User: The target is a bacterial 4-oxalocrotonate tautomerase-like domain-containing protein, and the binder is an 82-residue minibinder.

Target: MPIVEVHLVEGAHTPTQLAGLLTGLSARYAEVLDSPLSRIRAYLTLHEPGHWSTGGEPGVPAPYFTAIVLAGRPAEQRHRLLAAFTDVVVDVLGVDREVVRGRIIQVDPDDWGIGGVPASAARRAEIAARES

Starting design: NRREYLLRRLAEVARRMVRASRNIRKVWRKRRRARRAYRADPSEENRRQFELRTFLLRVARIGFIEFKQEYRRLRRLIAEAS

The two are predicted to dock like this:
């Protein structure tokens, strides 16, 4: 159940940039993970400029993303996700690559629900293949 | 005051317009590279990359136009506040 969230400063980017970011992130996520696009959720959290600081300076944009994947994916694949998400953020928002930060959060399949069923049960064969 | 806030906002949008204009060129070059790769090897992967870069260029161009519209809106508000 891949999820990606991007934290941005409100007012720094246009509606088309925000929509394009979500589309671009979703496309690269599906490609890198070899996952159906339908499994992917992408969303934004916009922060008031007075509630955001970069290097101690209020309201200075520096996109920060977090991504959630089930534990068991190879490190190489997770590293490609970091690069791919950063590429999309830079290409869409036009920010310097060096200001973008992001992390991958791995979730235990026992603690991830799919229709109320733990992923450890719902996706057992798929998860076992990733760990090999 | 309100006028000072609007002037600060206008300066910010102006800087974002310049950045957006430069970004169009960067994305255009990435799309050109993806198109060349697809023409040389028309694989499914290269087709997807070319289509993605085409979409991102459209996003970049529209984003610039949206900043320009915001710039014009702020100028009108500043004029009305004087």
């Amino acid at each position: 159940m891949p999820i990606v969230e991007v934290h941005l400063v409100e007012g720094a980017h246009t509606p088309t940039q925000l929509a394009g970011l979500l589309t671009g992130l979703s496309a690269r996520y599906a490609e890198v993970l070899d996952s159906p696009l339908s499994r992917i959720r992408a969303y934004l959290t916009l922060h008031e400029p007075g509630h955001w600081s970069t290097g101690g300076e209020p309201g200075v944009p520096a996109p920060y993303f977090t991504a959630i994947v089930l534990a068991g994916r190879p490190a190489e694949q997770r590293h490609r996700l970091l690069a791919a998400f950063t590429d999309v953020v830079v290409d869409v928002l036009g920010v310097d690559r060096e200001v973008v930060r992001g992390r991958i959060i791995q979730v235990d399949p026992d603690d991830w629900g799919i229709g109320g069923v733990p992923a450890s049960a719902a996706r057992r064969a798929e998860i076992a293949a990733r760990e090999s | 005051n309100r006028r000072e806030y609007l002037l600060r906002r206008l300066a910010e949008v102006a800087r974002r317009m310049v950045r957006a204009s430069r970004n169009i060129r960067k994305v255009w070059r990435k799309r050109r590279r993806a198109r060349r790769a697809y023409r040389a090897d028309p694989s499914e992967e290269n087709r997807r990359q070319f289509e993605l870069r085409t979409f991102l260029l459209r996003v970049a161009r529209i984003g610039f136009i949206e900043f320009k519209q915001e710039y014009r809106r702020l100028r009108r508000l500043i004029a009305e506040a004087s």

How does the design sit on the target?

Model: All the structures and outcomes here come from computation, not from experiment. The binder presents two helices. On the first, Arg16 reaches the target's Gly11 and Ala12, while Arg19, Asn23, Val27 and Lys30 gather around its Asp91 and Gly94. The second runs along the target's helical stretch from Glu31 to Thr16, using Gln49, Leu52, Phe55, Val59 and Ile62, with Glu66 and Phe67 beside the target's Thr14. The binder's Lys30 and Arg53 both form salt bridges with Asp91.

User: Taking the best design so far as the parent each time, is the V59A mutant predicted to bind worse than its parent?

Model: Yes, far worse. The binder's Val59 rests against the target's Thr16 and Gly20, and with alanine there is no reliable pose. Glycine leaves a recess in a helix surface, which valine may fill and a lone methyl group may not. Val59 stays.

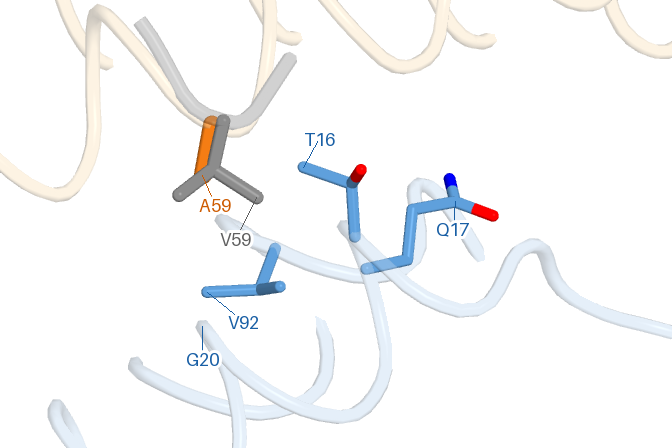
V59A beside the target's Thr16, Gln17, Gly20 and Val92, with the old side chain gray, the new one orange and target residues blue. In every panel, a dashed line is a polar contact in that particular model; the text follows the consensus of the predictions, so the two can differ.

User: True or false: Q49M is expected to favor binding.

Model: True. The binder's Gln49 hydrogen-bonds to the target's Glu31, whereas methionine lies against its Arg28. An exposed hydrogen bond competes with water, so covering the hydrocarbon stem of an arginine may be worth more. This mutant becomes the parent.

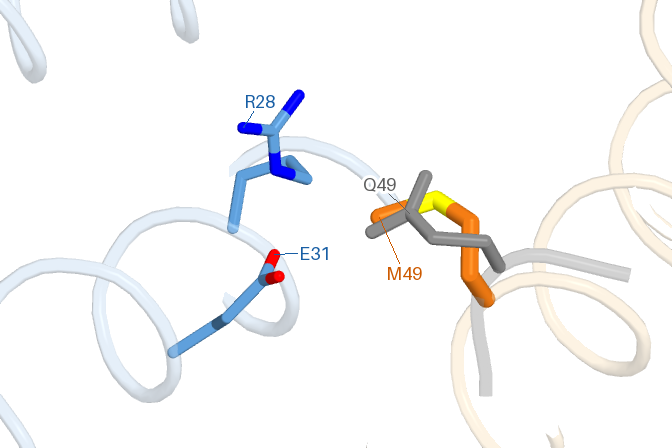
Q49M with the target's Arg28 and Glu31.

User: How would you describe the predicted impact of N23H?

Model: Negative, most likely. Asn23, on the first helix, hydrogen-bonds to the backbone of the target's Asp91 and touches Gly94. Histidine keeps both, adds a bond to the Val90 backbone and leans on Asp91. The contacts don't explain the loss, though the ring may fit less comfortably than the small amide. Asn23 stays.

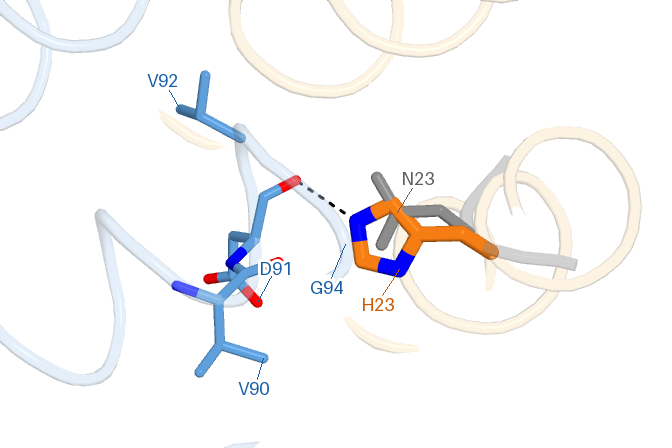
N23H near the target's Val90, Asp91 and Gly94.

User: Is L77Q expected to bind the target worse?

Model: No, about equally. Position 77 lies far along the second helix, where neither leucine nor glutamine makes lasting contact with the target. The edit is not kept.

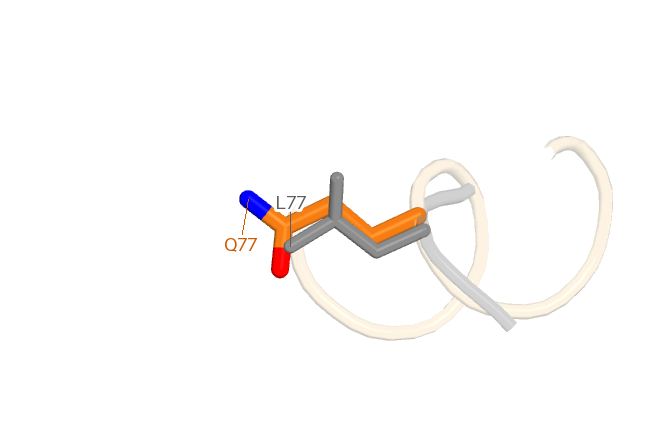
L77Q, with no target residue close enough to draw.

User: Does F67W gain or lose predicted affinity?

Model: Neither; it is about conserved. The binder's Phe67 sits against the target's Thr14 and Gln17. Tryptophan keeps Thr14 but trades Gln17 for the loop residues Ala12 and His13, apparently an even exchange. The parent is unchanged.

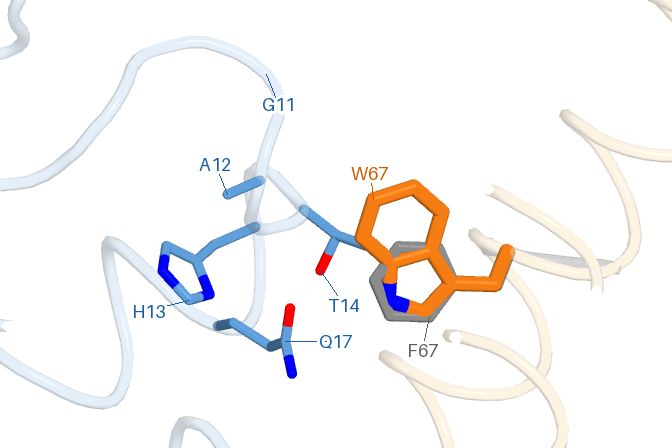
F67W with the target's Ala12, His13, Thr14 and Gln17.

User: Is a mutant combining R19L, L52Q and G63T predicted to bind worse?

Model: No, it is comparable. Leu19 gives up arginine's contact with the target's Gly94. Leu52 lies on the target's Ala27 and Arg28, while glutamine keeps Arg28 and hydrogen-bonds to the Gly24 backbone. Thr63 settles against the target's Gln17, which glycine only grazes.

Elsewhere, the binder's Leu56 gains contact with Asp91, its Val59 leaves Gly20, and its Arg16 and Glu66 lose their bonds to the target's backbone. Gains and losses may cancel, and none of the edits is carried forward.

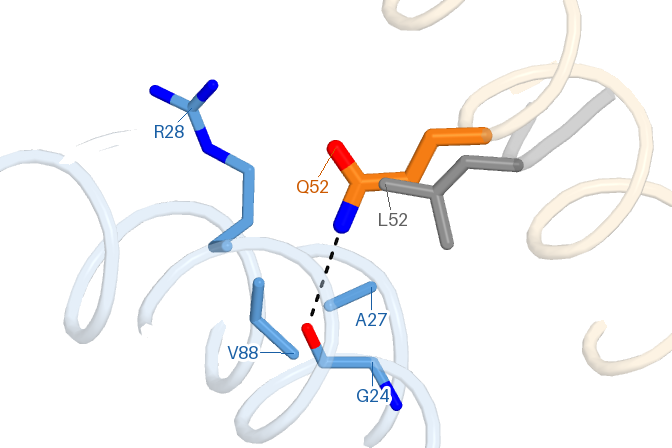
L52Q with the target's Gly24, Ala27, Arg28 and Val88.

User: True or false: the predictions favor L52F over the parent.

Model: True. Phenylalanine keeps leucine's contacts with the target's Ala27 and Arg28 and extends to Gly24 and Val88. Small glycine and alanine residues leave a shallow surface that plausibly suits a flat ring. The binder's Leu56 also comes against Asp91, although its Met49 slips off Arg28. The parent now carries Q49M and L52F.

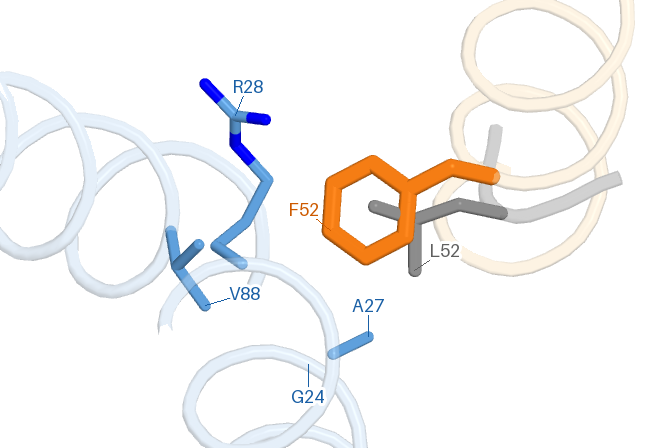
L52F with the target's Gly24, Ala27, Arg28 and Val88.

User: What impact is E66S expected to have on binding?

Model: A strongly negative one, most likely. The binder's Glu66 nestles against the target's Thr14 and Thr16, hydrogen-bonding to both and to the Thr16 backbone. This is the start of a target helix, where free backbone NH groups welcome a carboxylate. Serine is uncharged and probably too short, and no dependable pose emerges. Glu66 stays.

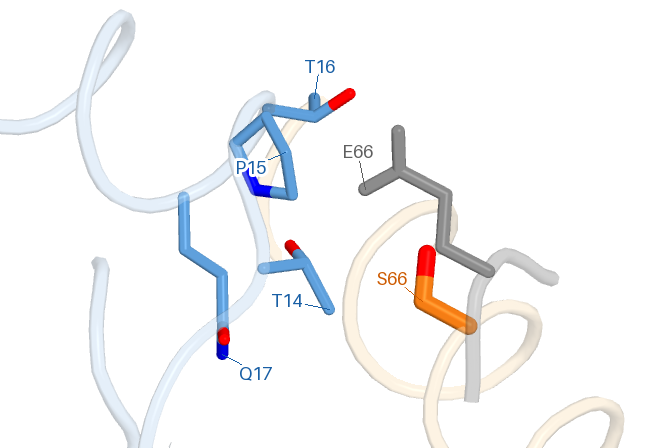
E66S beside the target's Thr14, Pro15, Thr16 and Gln17.

User: With R16K, F52K and F67I together, is the mutant predicted to bind worse?

Model: Yes, far worse, with no convincing placement on the target. The edits remove Arg16, which meets the target's Gly11 backbone and Ala12, along with the rings of Phe52 and Phe67. Lysine at 52 would also bring positive charge near the target's Arg28. The blame can't be assigned to any one edit, and all are dropped.

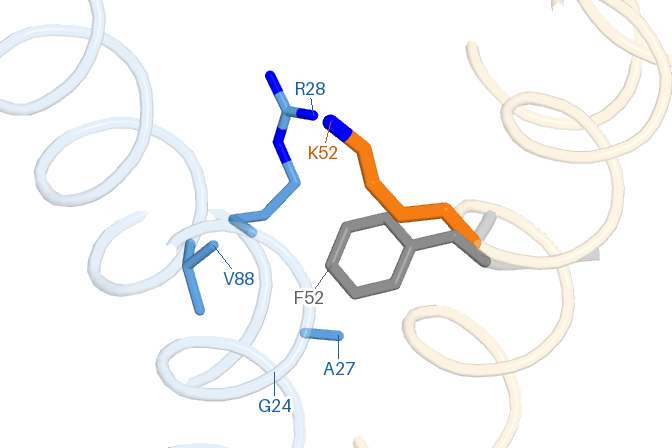
F52K, laid onto the parent's pose, with the target's Gly24, Ala27, Arg28 and Val88.

User: Does E66K gain or lose affinity in the predictions?

Model: It loses heavily, and the model cannot place it with confidence. Lysine is long, but it cannot accept the hydrogen bonds that glutamate can take from the target's Thr14 and Thr16. Together with the serine result, this suggests the site needs an acceptor with enough reach, probably a negative one. The parent stands.

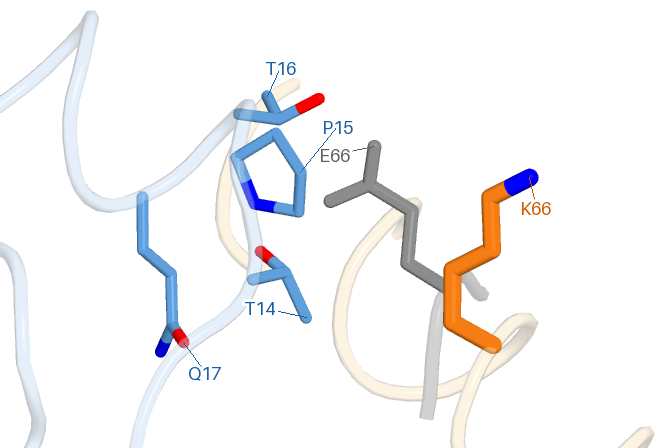
E66K beside the target's Thr14, Pro15, Thr16 and Gln17.

User: Is R19H worse than the parent in modelled binding?

Model: No, they're comparable. In this parent, Arg19 has no persistent contact with the target, and histidine only brushes its Gly94. The binder's Arg16 loses its bond to the target's Gly11 backbone at no evident cost. Position 19 seems peripheral, and arginine stays.

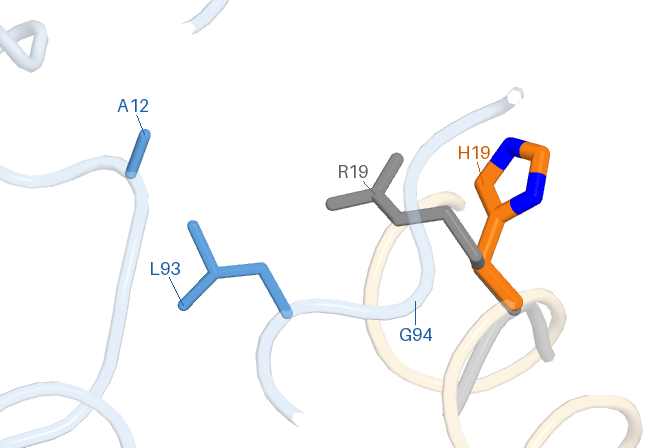
R19H near the target's Ala12, Leu93 and Gly94.

User: True or false: R19L, F55L and E66K together are expected to favor binding.

Model: False; they are predicted to disfavor it strongly, leaving no reliable pose. Arg19 has little to lose, but Phe55 covers the target's Gly20 and Thr23, and Glu66 bonds to its Thr14 and Thr16. E66K alone gives the same result, so this says little about leucine at 55. Nothing is kept.

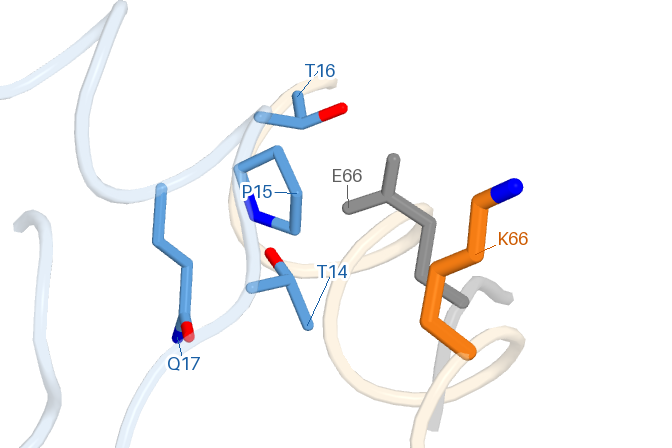
The E66K edit of this mutant, with the target's Thr14, Pro15, Thr16 and Gln17.

User: How would you describe the predicted impact of K30M, F52R and F55T together?

Model: Very negative, most likely, and no trustworthy complex forms. Methionine cannot make Lys30's salt bridge to the target's Asp91. The other edits take both rings off the target's Gly20 to Arg28 stretch and put a positive charge near Arg28. Any of these could matter, and the parent remains.

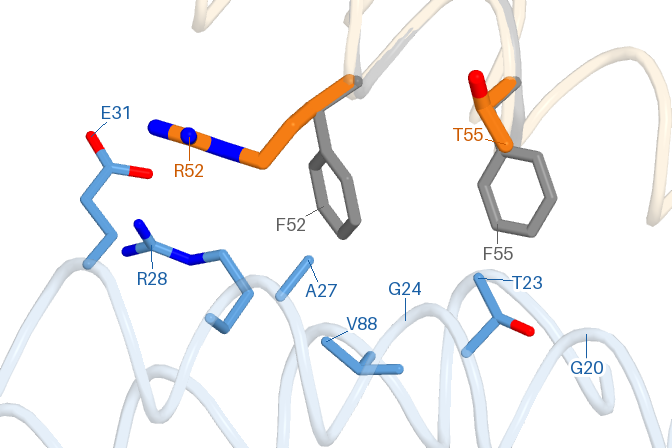
F52R and F55T, laid onto the parent's pose, with the target's Gly20, Thr23, Gly24, Ala27 and Arg28.

User: Now that the parent has Phe52, is F67W expected to bind worse?

Model: No, about equally. Tryptophan again leaves the target's Gln17 for Ala12 and His13 while holding Thr14. Either ring seems acceptable here, and the edit is not adopted.

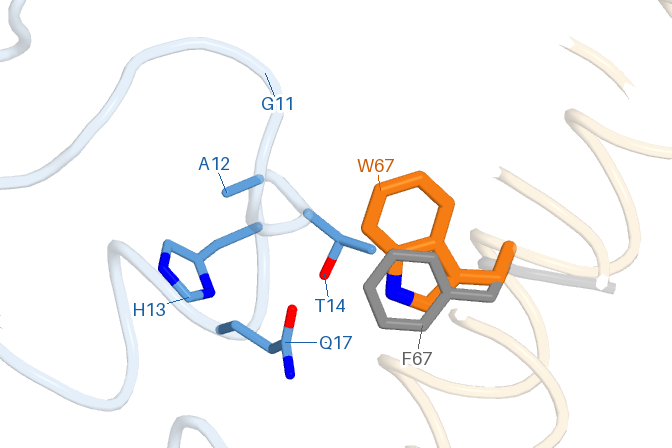
F67W with the target's Gly11, Ala12, His13, Thr14 and Gln17.

User: Does E45D gain or lose computed affinity?

Model: Neither; it is essentially unchanged. The binder's Glu45 sits near the target's Glu31, like charge against like. Aspartate is shorter but still negative and still close, so any repulsion presumably persists. Glu45 stays.

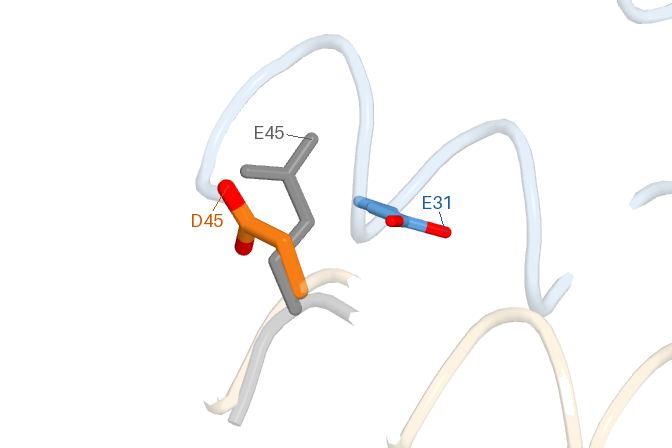
E45D near the target's Glu31.

User: Is a mutant with R48F, G63A and F67W predicted to bind worse than the parent?

Model: No, it's better. Arg48 only skims the target's Glu31, while phenylalanine lies across Ala27, Arg28 and Glu31, and the binder's Met49 returns to Arg28. Ala63 meets the target's Gln17, which glycine hardly reaches, and alanine generally steadies a helix. Trp67 again covers the target's Ala12, His13 and Thr14.

F67W alone is neutral, which points toward the other edits or the combination, but neither R48F nor G63A is tested alone. All three pass into the new parent.

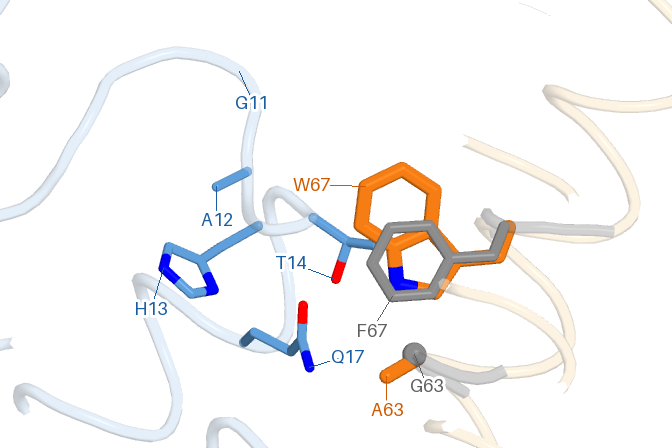
F67W and G63A with the target's Ala12, His13, Thr14 and Gln17.

User: True or false: L56Y is predicted to favor binding.

Model: False; it is expected to disfavor binding strongly. The binder's Leu56 rests on the target's Asp91. Tyrosine keeps that contact and adds Val88 and Val92, while the binder's Lys30 also presses on Asp91. The added contacts don't account for the drop, though the bulky ring may crowd the area or bury its hydroxyl unpaired. Leu56 stays.

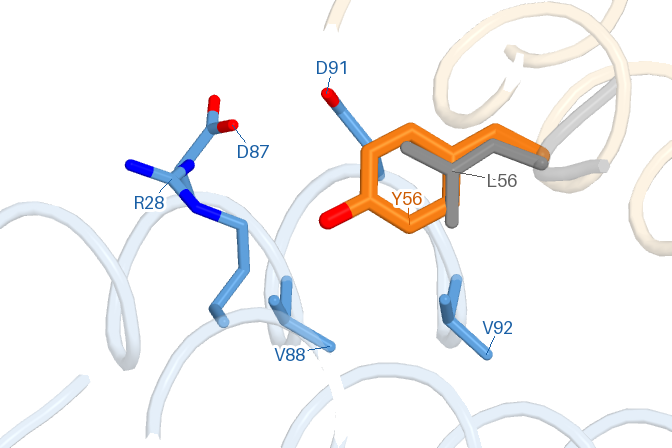
L56Y with the target's Val88, Asp91 and Val92.

User: Which design comes out best overall?

Model: The one carrying R48F, Q49M, L52F, G63A and F67W. It is predicted to bind far better than the start, with a confidently modelled interface.

Final design: NRREYLLRRLAEVARRMVRASRNIRKVWRKRRRARRAYRADPSEENRFMFEFRTFLLRVARIAFIEWKQEYRRLRRLIAEAS

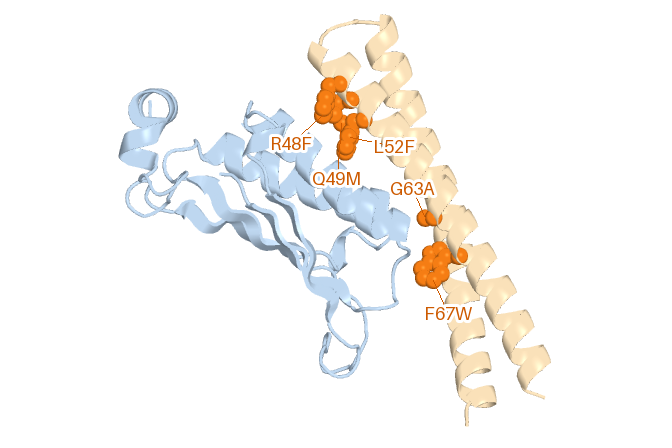
The final complex, with the target pale blue, the binder pale orange and side chains that differ from the start as orange spheres.

User: What does this target want from a binder?

Model: The predictions favor hydrophobic cover along the target's Gly20 to Glu31 stretch, from the binder's Phe48, Met49, Phe52 and Phe55, with Met49 and Phe52 each supported by a single edit. They favor glutamate at binder position 66, facing the target's Thr14 and Thr16, with an aromatic ring at 67 and alanine fitting at 63. Valine beats alanine at 59, although it has no steady contact in the final model. Around the target's Asp91, the favored design keeps Asn23, Leu56 and the positive Lys30 and Arg53.

They disfavor serine or lysine at 66, histidine at 23 and tyrosine at 56, and the last two show that more contact need not improve predicted binding. Positive charge at 52 is suspect, though seen only alongside other edits. The changes tried at 19, 45 and 77 appear to matter little.